# Shaping a minibinder against the AIM2 pyrin domain

The starting design was a helical minibinder of 94 residues, set against the pyrin domain of mouse interferon-inducible protein AIM2.

Target sequence: MESEYREMLLLTGLDHITEEELKRFKYFALTEFQIARSTLDVADRTELADHLIQSAGAASAVTKAINIFQKLNYMHIANALEEKKKE

Starting design: GPLTPEERAALDFVRRFRRLPFPGGPRSYADYLARRRREVRDPEARRLYDEALRRRQRLMAASKAESQEAEREYARAVIAVLRAEGLEELLRRR

Folding the sequences together gives this model.
Amino acid sequence: MESEYREMLLLTGLDHITEEELKRFKYFALTEFQIARSTLDVADRTELADHLIQSAGAASAVTKAINIFQKLNYMHIANALEEKKKE
Amino acid sequence: GPLTPEERAALDFVRRFRRLPFPGGPRSYADYLARRRREVRDPEARRLYDEALRRRQRLMAASKAESQEAEREYARAVIAVLRAEGLEELLRRR
Repeated sequence: MESEYREMLLLTGLDHITEEELKRFKYFALTEFQIARSTLDVADRTELADHLIQSAGAASAVTKAINIFQKLNYMHIANALEEKKKE
Repeated sequence: GPLTPEERAALDFVRRFRRLPFPGGPRSYADYLARRRREVRDPEARRLYDEALRRRQRLMAASKAESQEAEREYARAVIAVLRAEGLEELLRRR
């Protein structure tokens, strides 16, 4: 169950963005999640997905990630995640 | 119309790219394209990387209605890059 959500965050989401885009995602994650800045700064994509899930719960983490991608205008990713969530 | 098998394969390759590079390498195909654009000296080859990055940016912002055409354009640009690199066989690997 959590592994399915982690896989969704990684394979449909975070793995598709550049390192620069990932920094921008992390910036918005500070406001959407209760994760220390130092923890976010050093997290790779796999660690980040785990932190998001541990912070907000698996389903909420996906919903919040979609919101962040929408704010960044990464709509292709936001839409792909929404479709995966419905499956 | 629907994506061709080759176009679909290109998008699948991009999706799986993170699993191919060695440690310390680019984490996404877009990071790879950006790095190659900076490293490549041949202006014609550099244009292929530029086009791929431009199509990727259009895809990133595409609406749901625009998404399939943006995917097609990006896929074709990726295929052109792989052909120029002599790596077309990667499109057939699963």

Nothing was measured in a laboratory: the structures were computed, and each effect was judged from the predicted interface.

The binder covered two patches. On the polar one, binder R18, D31 and R56 formed salt bridges with target D15, R45 and E21, respectively, while binder S28, D31 and R56 hydrogen-bonded to the target backbone. On the other, binder L59, S67 and E71 gathered around target H76, and binder M60 lay against target Y74 and I77.

Each round edited the best design so far, called the reference, and was compared with it.

## The rim near target L11 and E21

Round 1 tried R19F, and modeling suggested that the binder retained its affinity. The arginine had no lasting partner, whereas phenylalanine rested on target L11, a natural hydrophobic pairing. Binder R27 gained a salt bridge to target E19 as binder K64 lost one to target E83. These shifts may have cancelled out, and the reference stayed as it was.

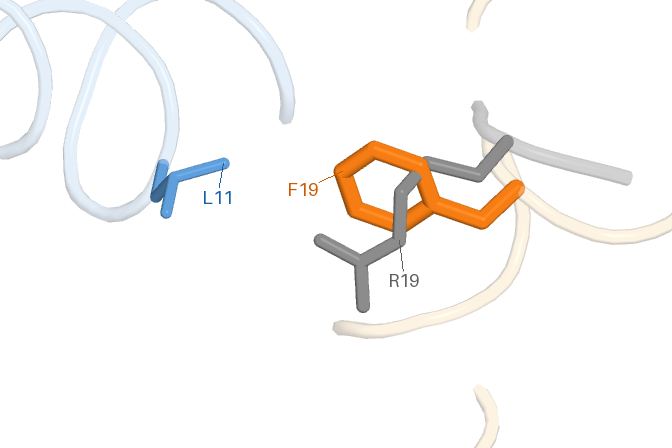
R19F beside target L11, with the old side chain in gray, the new one in orange and target residues in blue. These views use one predicted model apiece and draw its polar contacts as dashes; only those that persist from model to model count as bonds in the text.

Provided Q57E was present, in round 2, the binder's hold was predicted to tighten. Glutamine in helix 3 had only grazed target E21. Glutamate put a like charge near it, and the bridge from binder K64 to target E83 disappeared, so the contacts did not explain the gain. Q57E was carried forward.

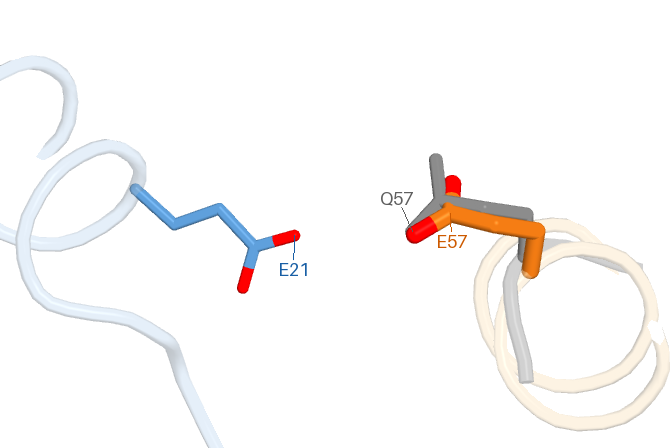
Q57E beside target E21.

## Around target N73 to H76

Once L59V was in the sequence, in round 3, predicted affinity was far lower. Valine still touched target H76, binder E71 gained a hydrogen bond to that histidine, and binder K64 recovered its salt bridge. Valine is shorter than leucine and branches at its β-carbon, so it may have fitted less snugly or strained helix 3. Leucine stayed.

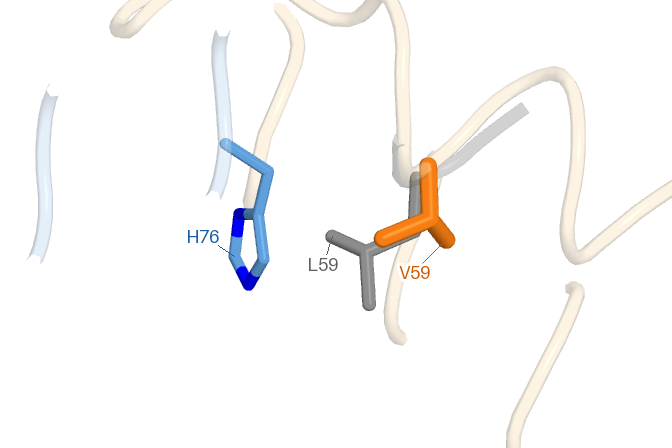
L59V beside target H76.

It was through A61P/R92F that round 4 modified the binder, and its computed affinity rose. In the loop after helix 3, proline brushed target N73 and M75 just as alanine had. Position 92, in helix 5, had no stable target contact before or after. Proline may have stiffened the loop, but the gain could not be assigned to either edit alone. Both entered the reference.

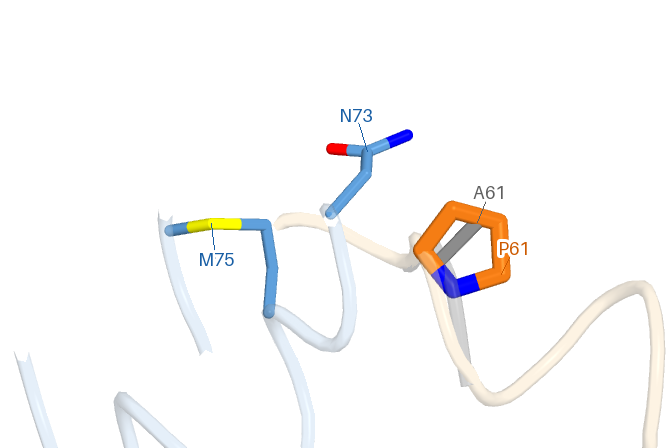
A61P beside target N73 and M75.

## Helix 2 opposite target T18

Round 5 placed A30K on the binder: predicted binding was sharply down against the reference. Alanine had lightly touched target T18, while lysine found no steady partner and the binder sat differently. A long, charged side chain probably did not fit the original arrangement. The edit was dropped.

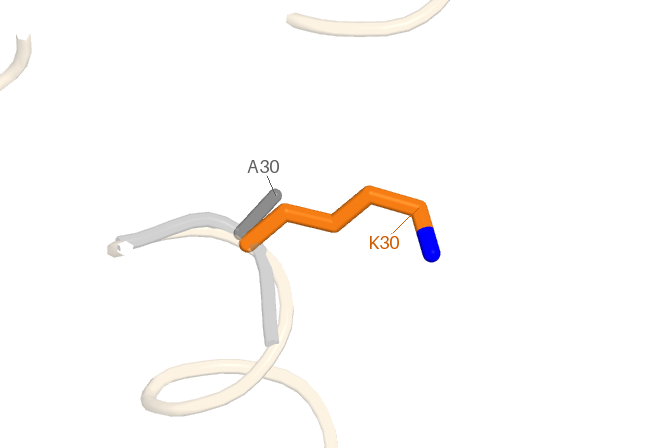
A30K, with the earlier binder superimposed on the new pose.

## Helix 3 and the adjoining loop

Should the binder carry L59N, the prediction for round 6 ran, its affinity would fall. Asparagine kept the contact with target H76, binder E71 hydrogen-bonded to that residue, and binder R19 formed a salt bridge with target E7. A polar amide was probably a poorer partner than leucine for the histidine ring, and the reference was unchanged.

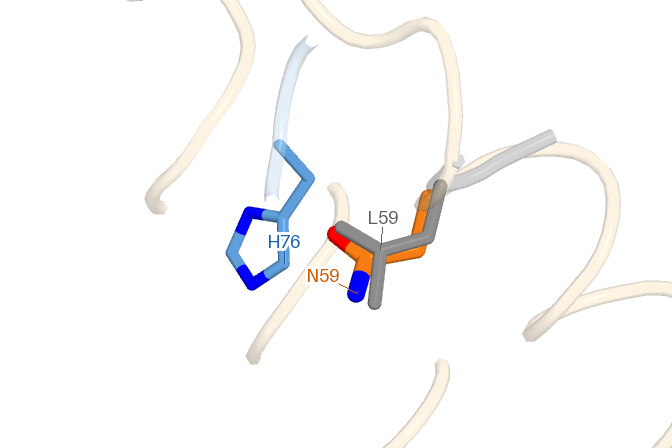
L59N beside target H76.

Modeling suggested that, upon P61M in round 7, the binder lost affinity. Methionine skimmed target N73 and M75 as proline had. Binder K64 moved from target N79 to E83, and target R45 lost its contact with binder R18 while gaining a hydrogen bond with binder R27. The larger, more flexible residue may have unsettled the loop, and proline was retained.

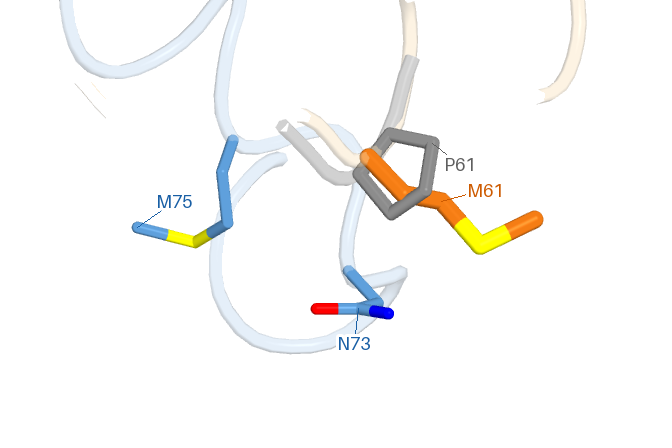
P61M beside target N73 and M75.

## Across the two patches

With R15L/D31Y present in round 8, the binder's hold was expected to loosen greatly. Binder R15, in helix 1, had lain against target H16. Binder D31, in helix 2, had touched target T18 and hydrogen-bonded to the backbone of target E19. With both charges replaced by largely hydrophobic groups, the binder could not be placed reliably. Neither edit could be blamed alone, and neither was kept.

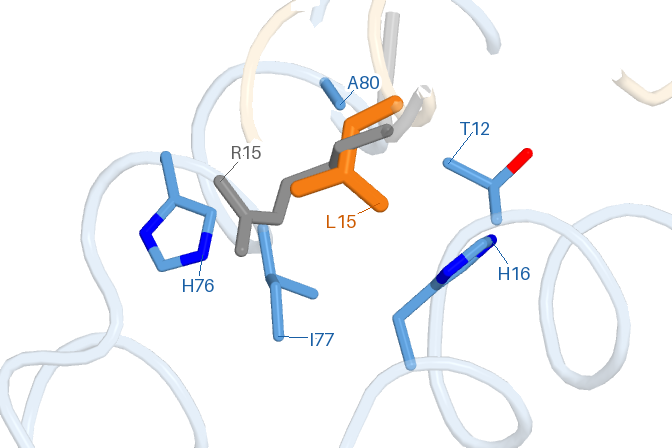
R15L with target T12, H16, H76, I77 and A80, the earlier binder superimposed on the new pose.

Once round 9 introduced L59T, modeled affinity was much lower. Threonine scarcely reached target H76. Binder S28 lost its hydrogen bond to the backbone of target I17, and binder M60 came away from target I77, although binder E71 again bonded to target H76. The β-branched residues valine and threonine both cost more than asparagine, suggesting that shape mattered here as well as polarity. Leucine remained.

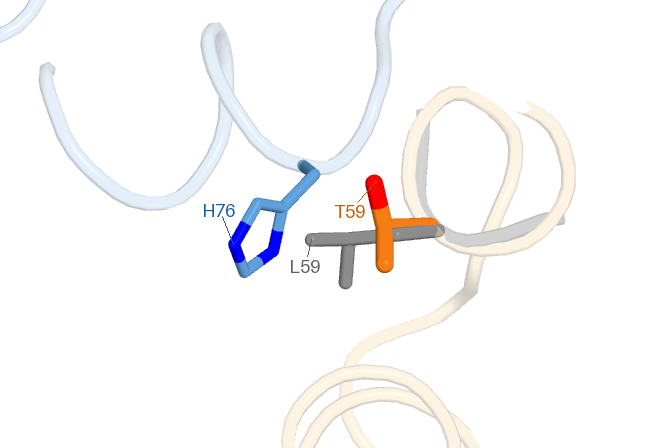
L59T beside target H76.

Round 10 modified the binder through R56S, and its predicted affinity fell steeply. From helix 3, arginine had both hydrogen-bonded to the backbone of target H16 and paired with target E21. Serine, short and neutral, did neither, and the binder took up another pose, consistent with the loss of an anchor. The edit was discarded.

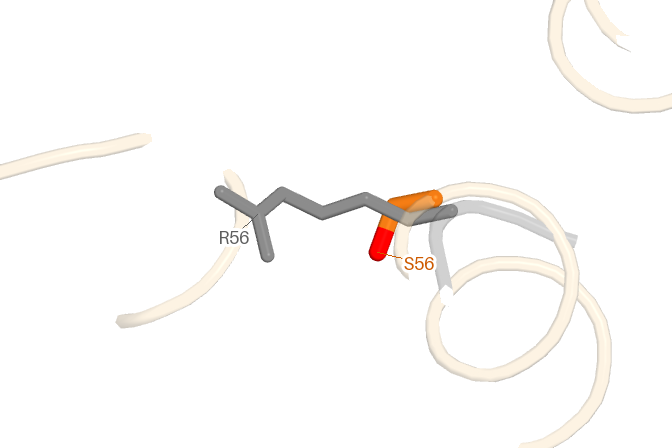
R56S, with the earlier binder superimposed on the new pose.

Round 11 put P61W on the binder: computed binding was far below the reference. Tryptophan pressed against target N73, which proline had only brushed, so closer contact was no guarantee of improvement. As with methionine, added bulk or the loss of proline's backbone restraint may have disturbed the loop. Proline stayed.

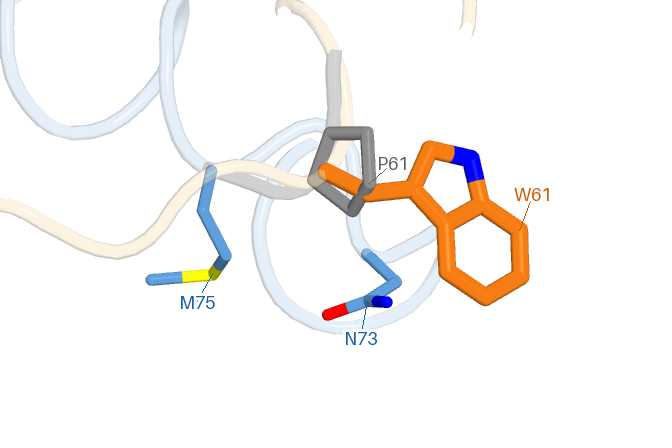
P61W beside target N73 and M75.

## The polar patch at target D15 to E21

Were the binder to carry R18N, as in round 12, its affinity was expected to fall a long way. This helix 1 arginine had lain against target D15 and R45, forming a salt bridge with the aspartate. With asparagine, no trustworthy placement emerged. It presumably lacked the reach and charge that target D15 favored, and it was not kept.

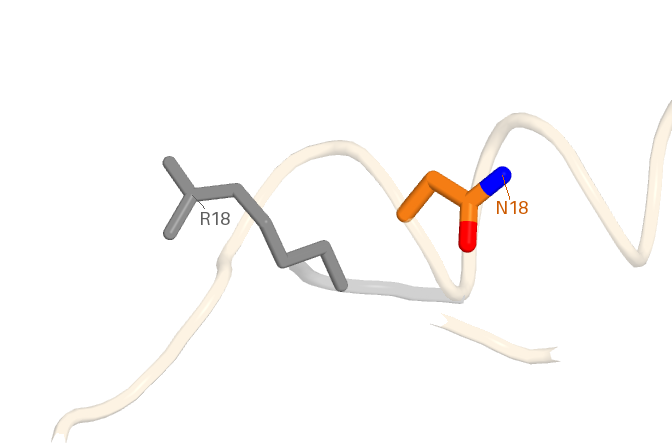
R18N, with the earlier binder superimposed on the new pose.

Round 13 tried R56H, and modeling suggested a large loss of affinity. Histidine made only glancing contact with target H16, T18 and E21, replacing neither the hydrogen bond nor the salt bridge, and binder E57 no longer lay near target E21. Together with serine, this pointed to a need for length and positive charge. Arginine was retained.

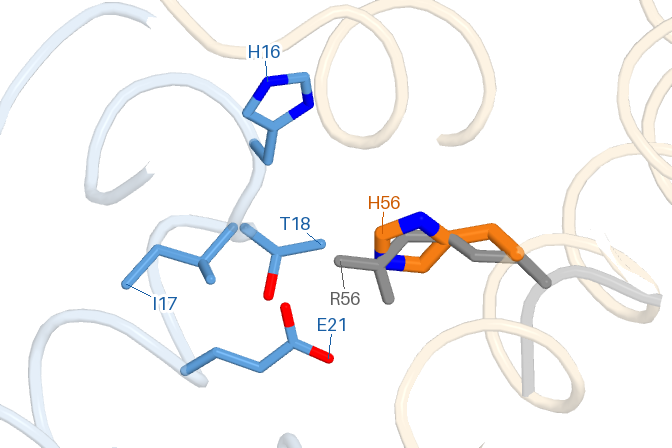
R56H among target H16, I17, T18 and E21.

## Behind the contact surface

Provided the binder had F13V, in round 14, its hold was predicted to tighten. Neither residue at this helix 1 position made lasting contact with the target. Binder E71 gained its hydrogen bond to target H76, but that bond had also accompanied the unfavorable edits at binder position 59. The contacts therefore left the gain unexplained, though altered packing within the binder was possible. F13V joined the reference.

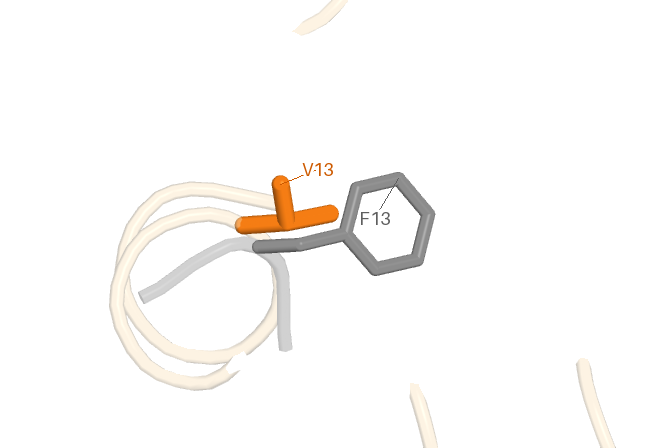
F13V on the binder.

Once A9Q was in the sequence, in round 15, computed affinity was slightly higher. Neither alanine nor glutamine engaged the target from this part of helix 1, so no contact accounted for the small gain. A9Q was carried forward.

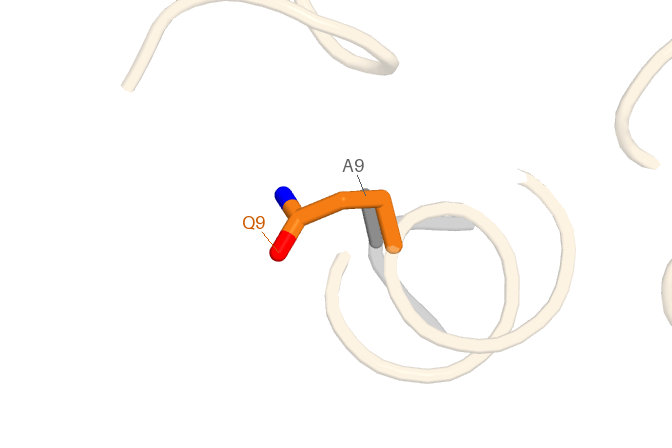
A9Q on the binder.

It was through R55A that round 16 changed the binder, and predicted affinity held steady. Unlike its neighbor R56, this helix 3 position had no regular target partner, before or after. Binder R18 shifted its packing from target D15 to L10 and L11, while binder R15 left target L11. With no clear benefit, the edit was set aside.

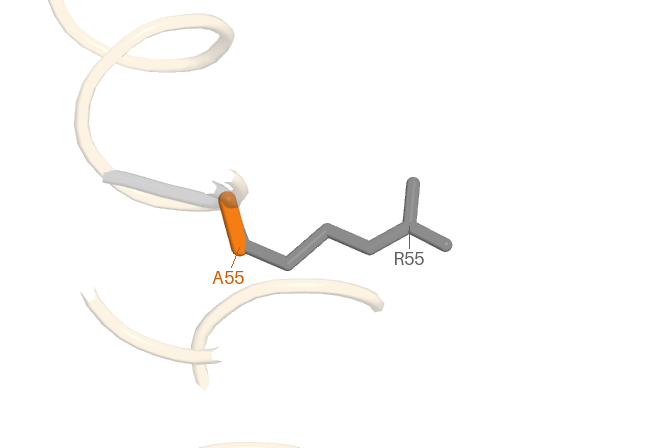
R55A on the binder.

Round 17 placed Q9G on the binder: modeled binding was level with the reference. Position 9 still did not engage the target, although binder R18 gained a hydrogen bond to target T46. The similar showing of alanine, glutamine and glycine suggested a tolerant site. Glutamine stayed.

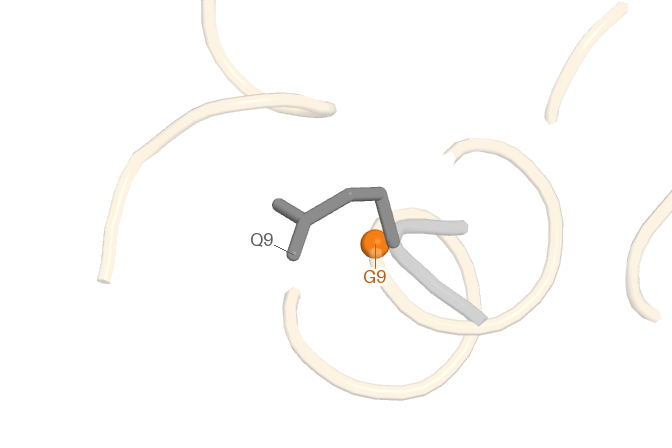
Q9G on the binder.

## The loop facing target N73 and M75

Should the updated reference carry P61M, round 18 predicted, its affinity would fall sharply. Methionine, like proline, only grazed target N73 and M75. Farther away, binder D31 settled against target E19 and lost its salt bridge to target R45. The penalty exceeded that of round 7, suggesting that its size depended on the surrounding sequence. Proline was kept.

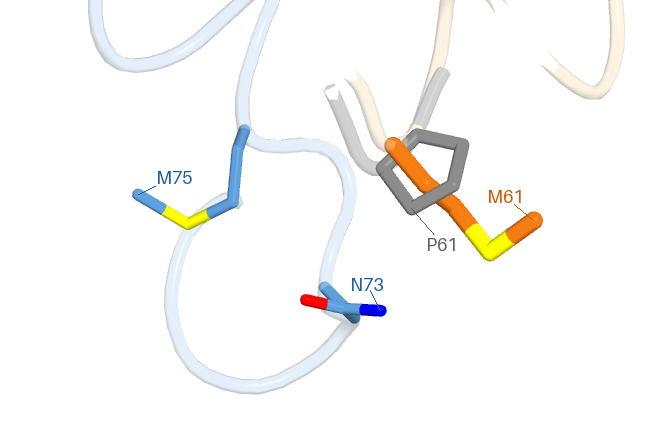
P61M beside target N73 and M75.

## The interface as a whole

The best design was the reference established in round 15, carrying A9Q/F13V/Q57E/A61P/R92F. It was predicted to bind far better than the start, although none of these edits replaced a principal contact residue.

Final design: GPLTPEERQALDVVRRFRRLPFPGGPRSYADYLARRRREVRDPEARRLYDEALRRRERLMPASKAESQEAEREYARAVIAVLRAEGLEELLFRR

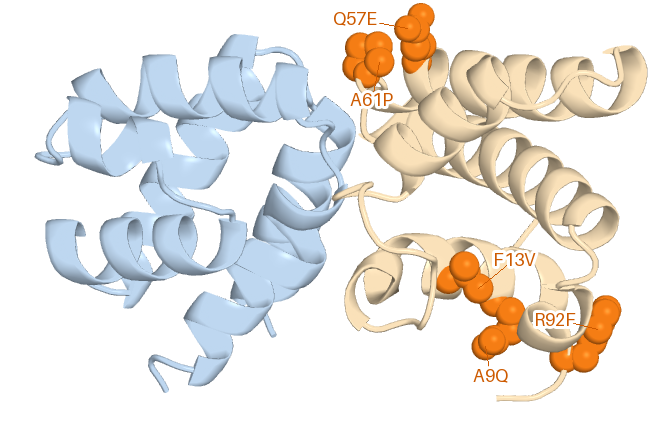
The final complex, with the target in pale blue, the binder in pale orange and side chains that differ from the start as orange spheres.

On the polar patch, the predictions favored long, positive side chains: binder R18 against target D15, and binder R56 against target E21 and the H16 backbone. Binder S28 and D31 supplied further hydrogen bonds to the target backbone, binder R15 covered target L11 and H16, and a small alanine suited binder position 30.

Around target H76, they favored leucine at binder position 59 and a compact proline at 61. Binder M60 packed against target Y74 and I77 and paired its backbone with that of target M75 and H76, supported by binder S67 and E71, though none of these three was varied. Outside the main contacts, binder E57 and V13 were preferred for reasons that remained unclear.

The predictions argued against shortening binder R18 or R56, placing β-branched or polar residues at 59, adding bulk at 61 or lysine at 30, and making 15 and 31 hydrophobic together.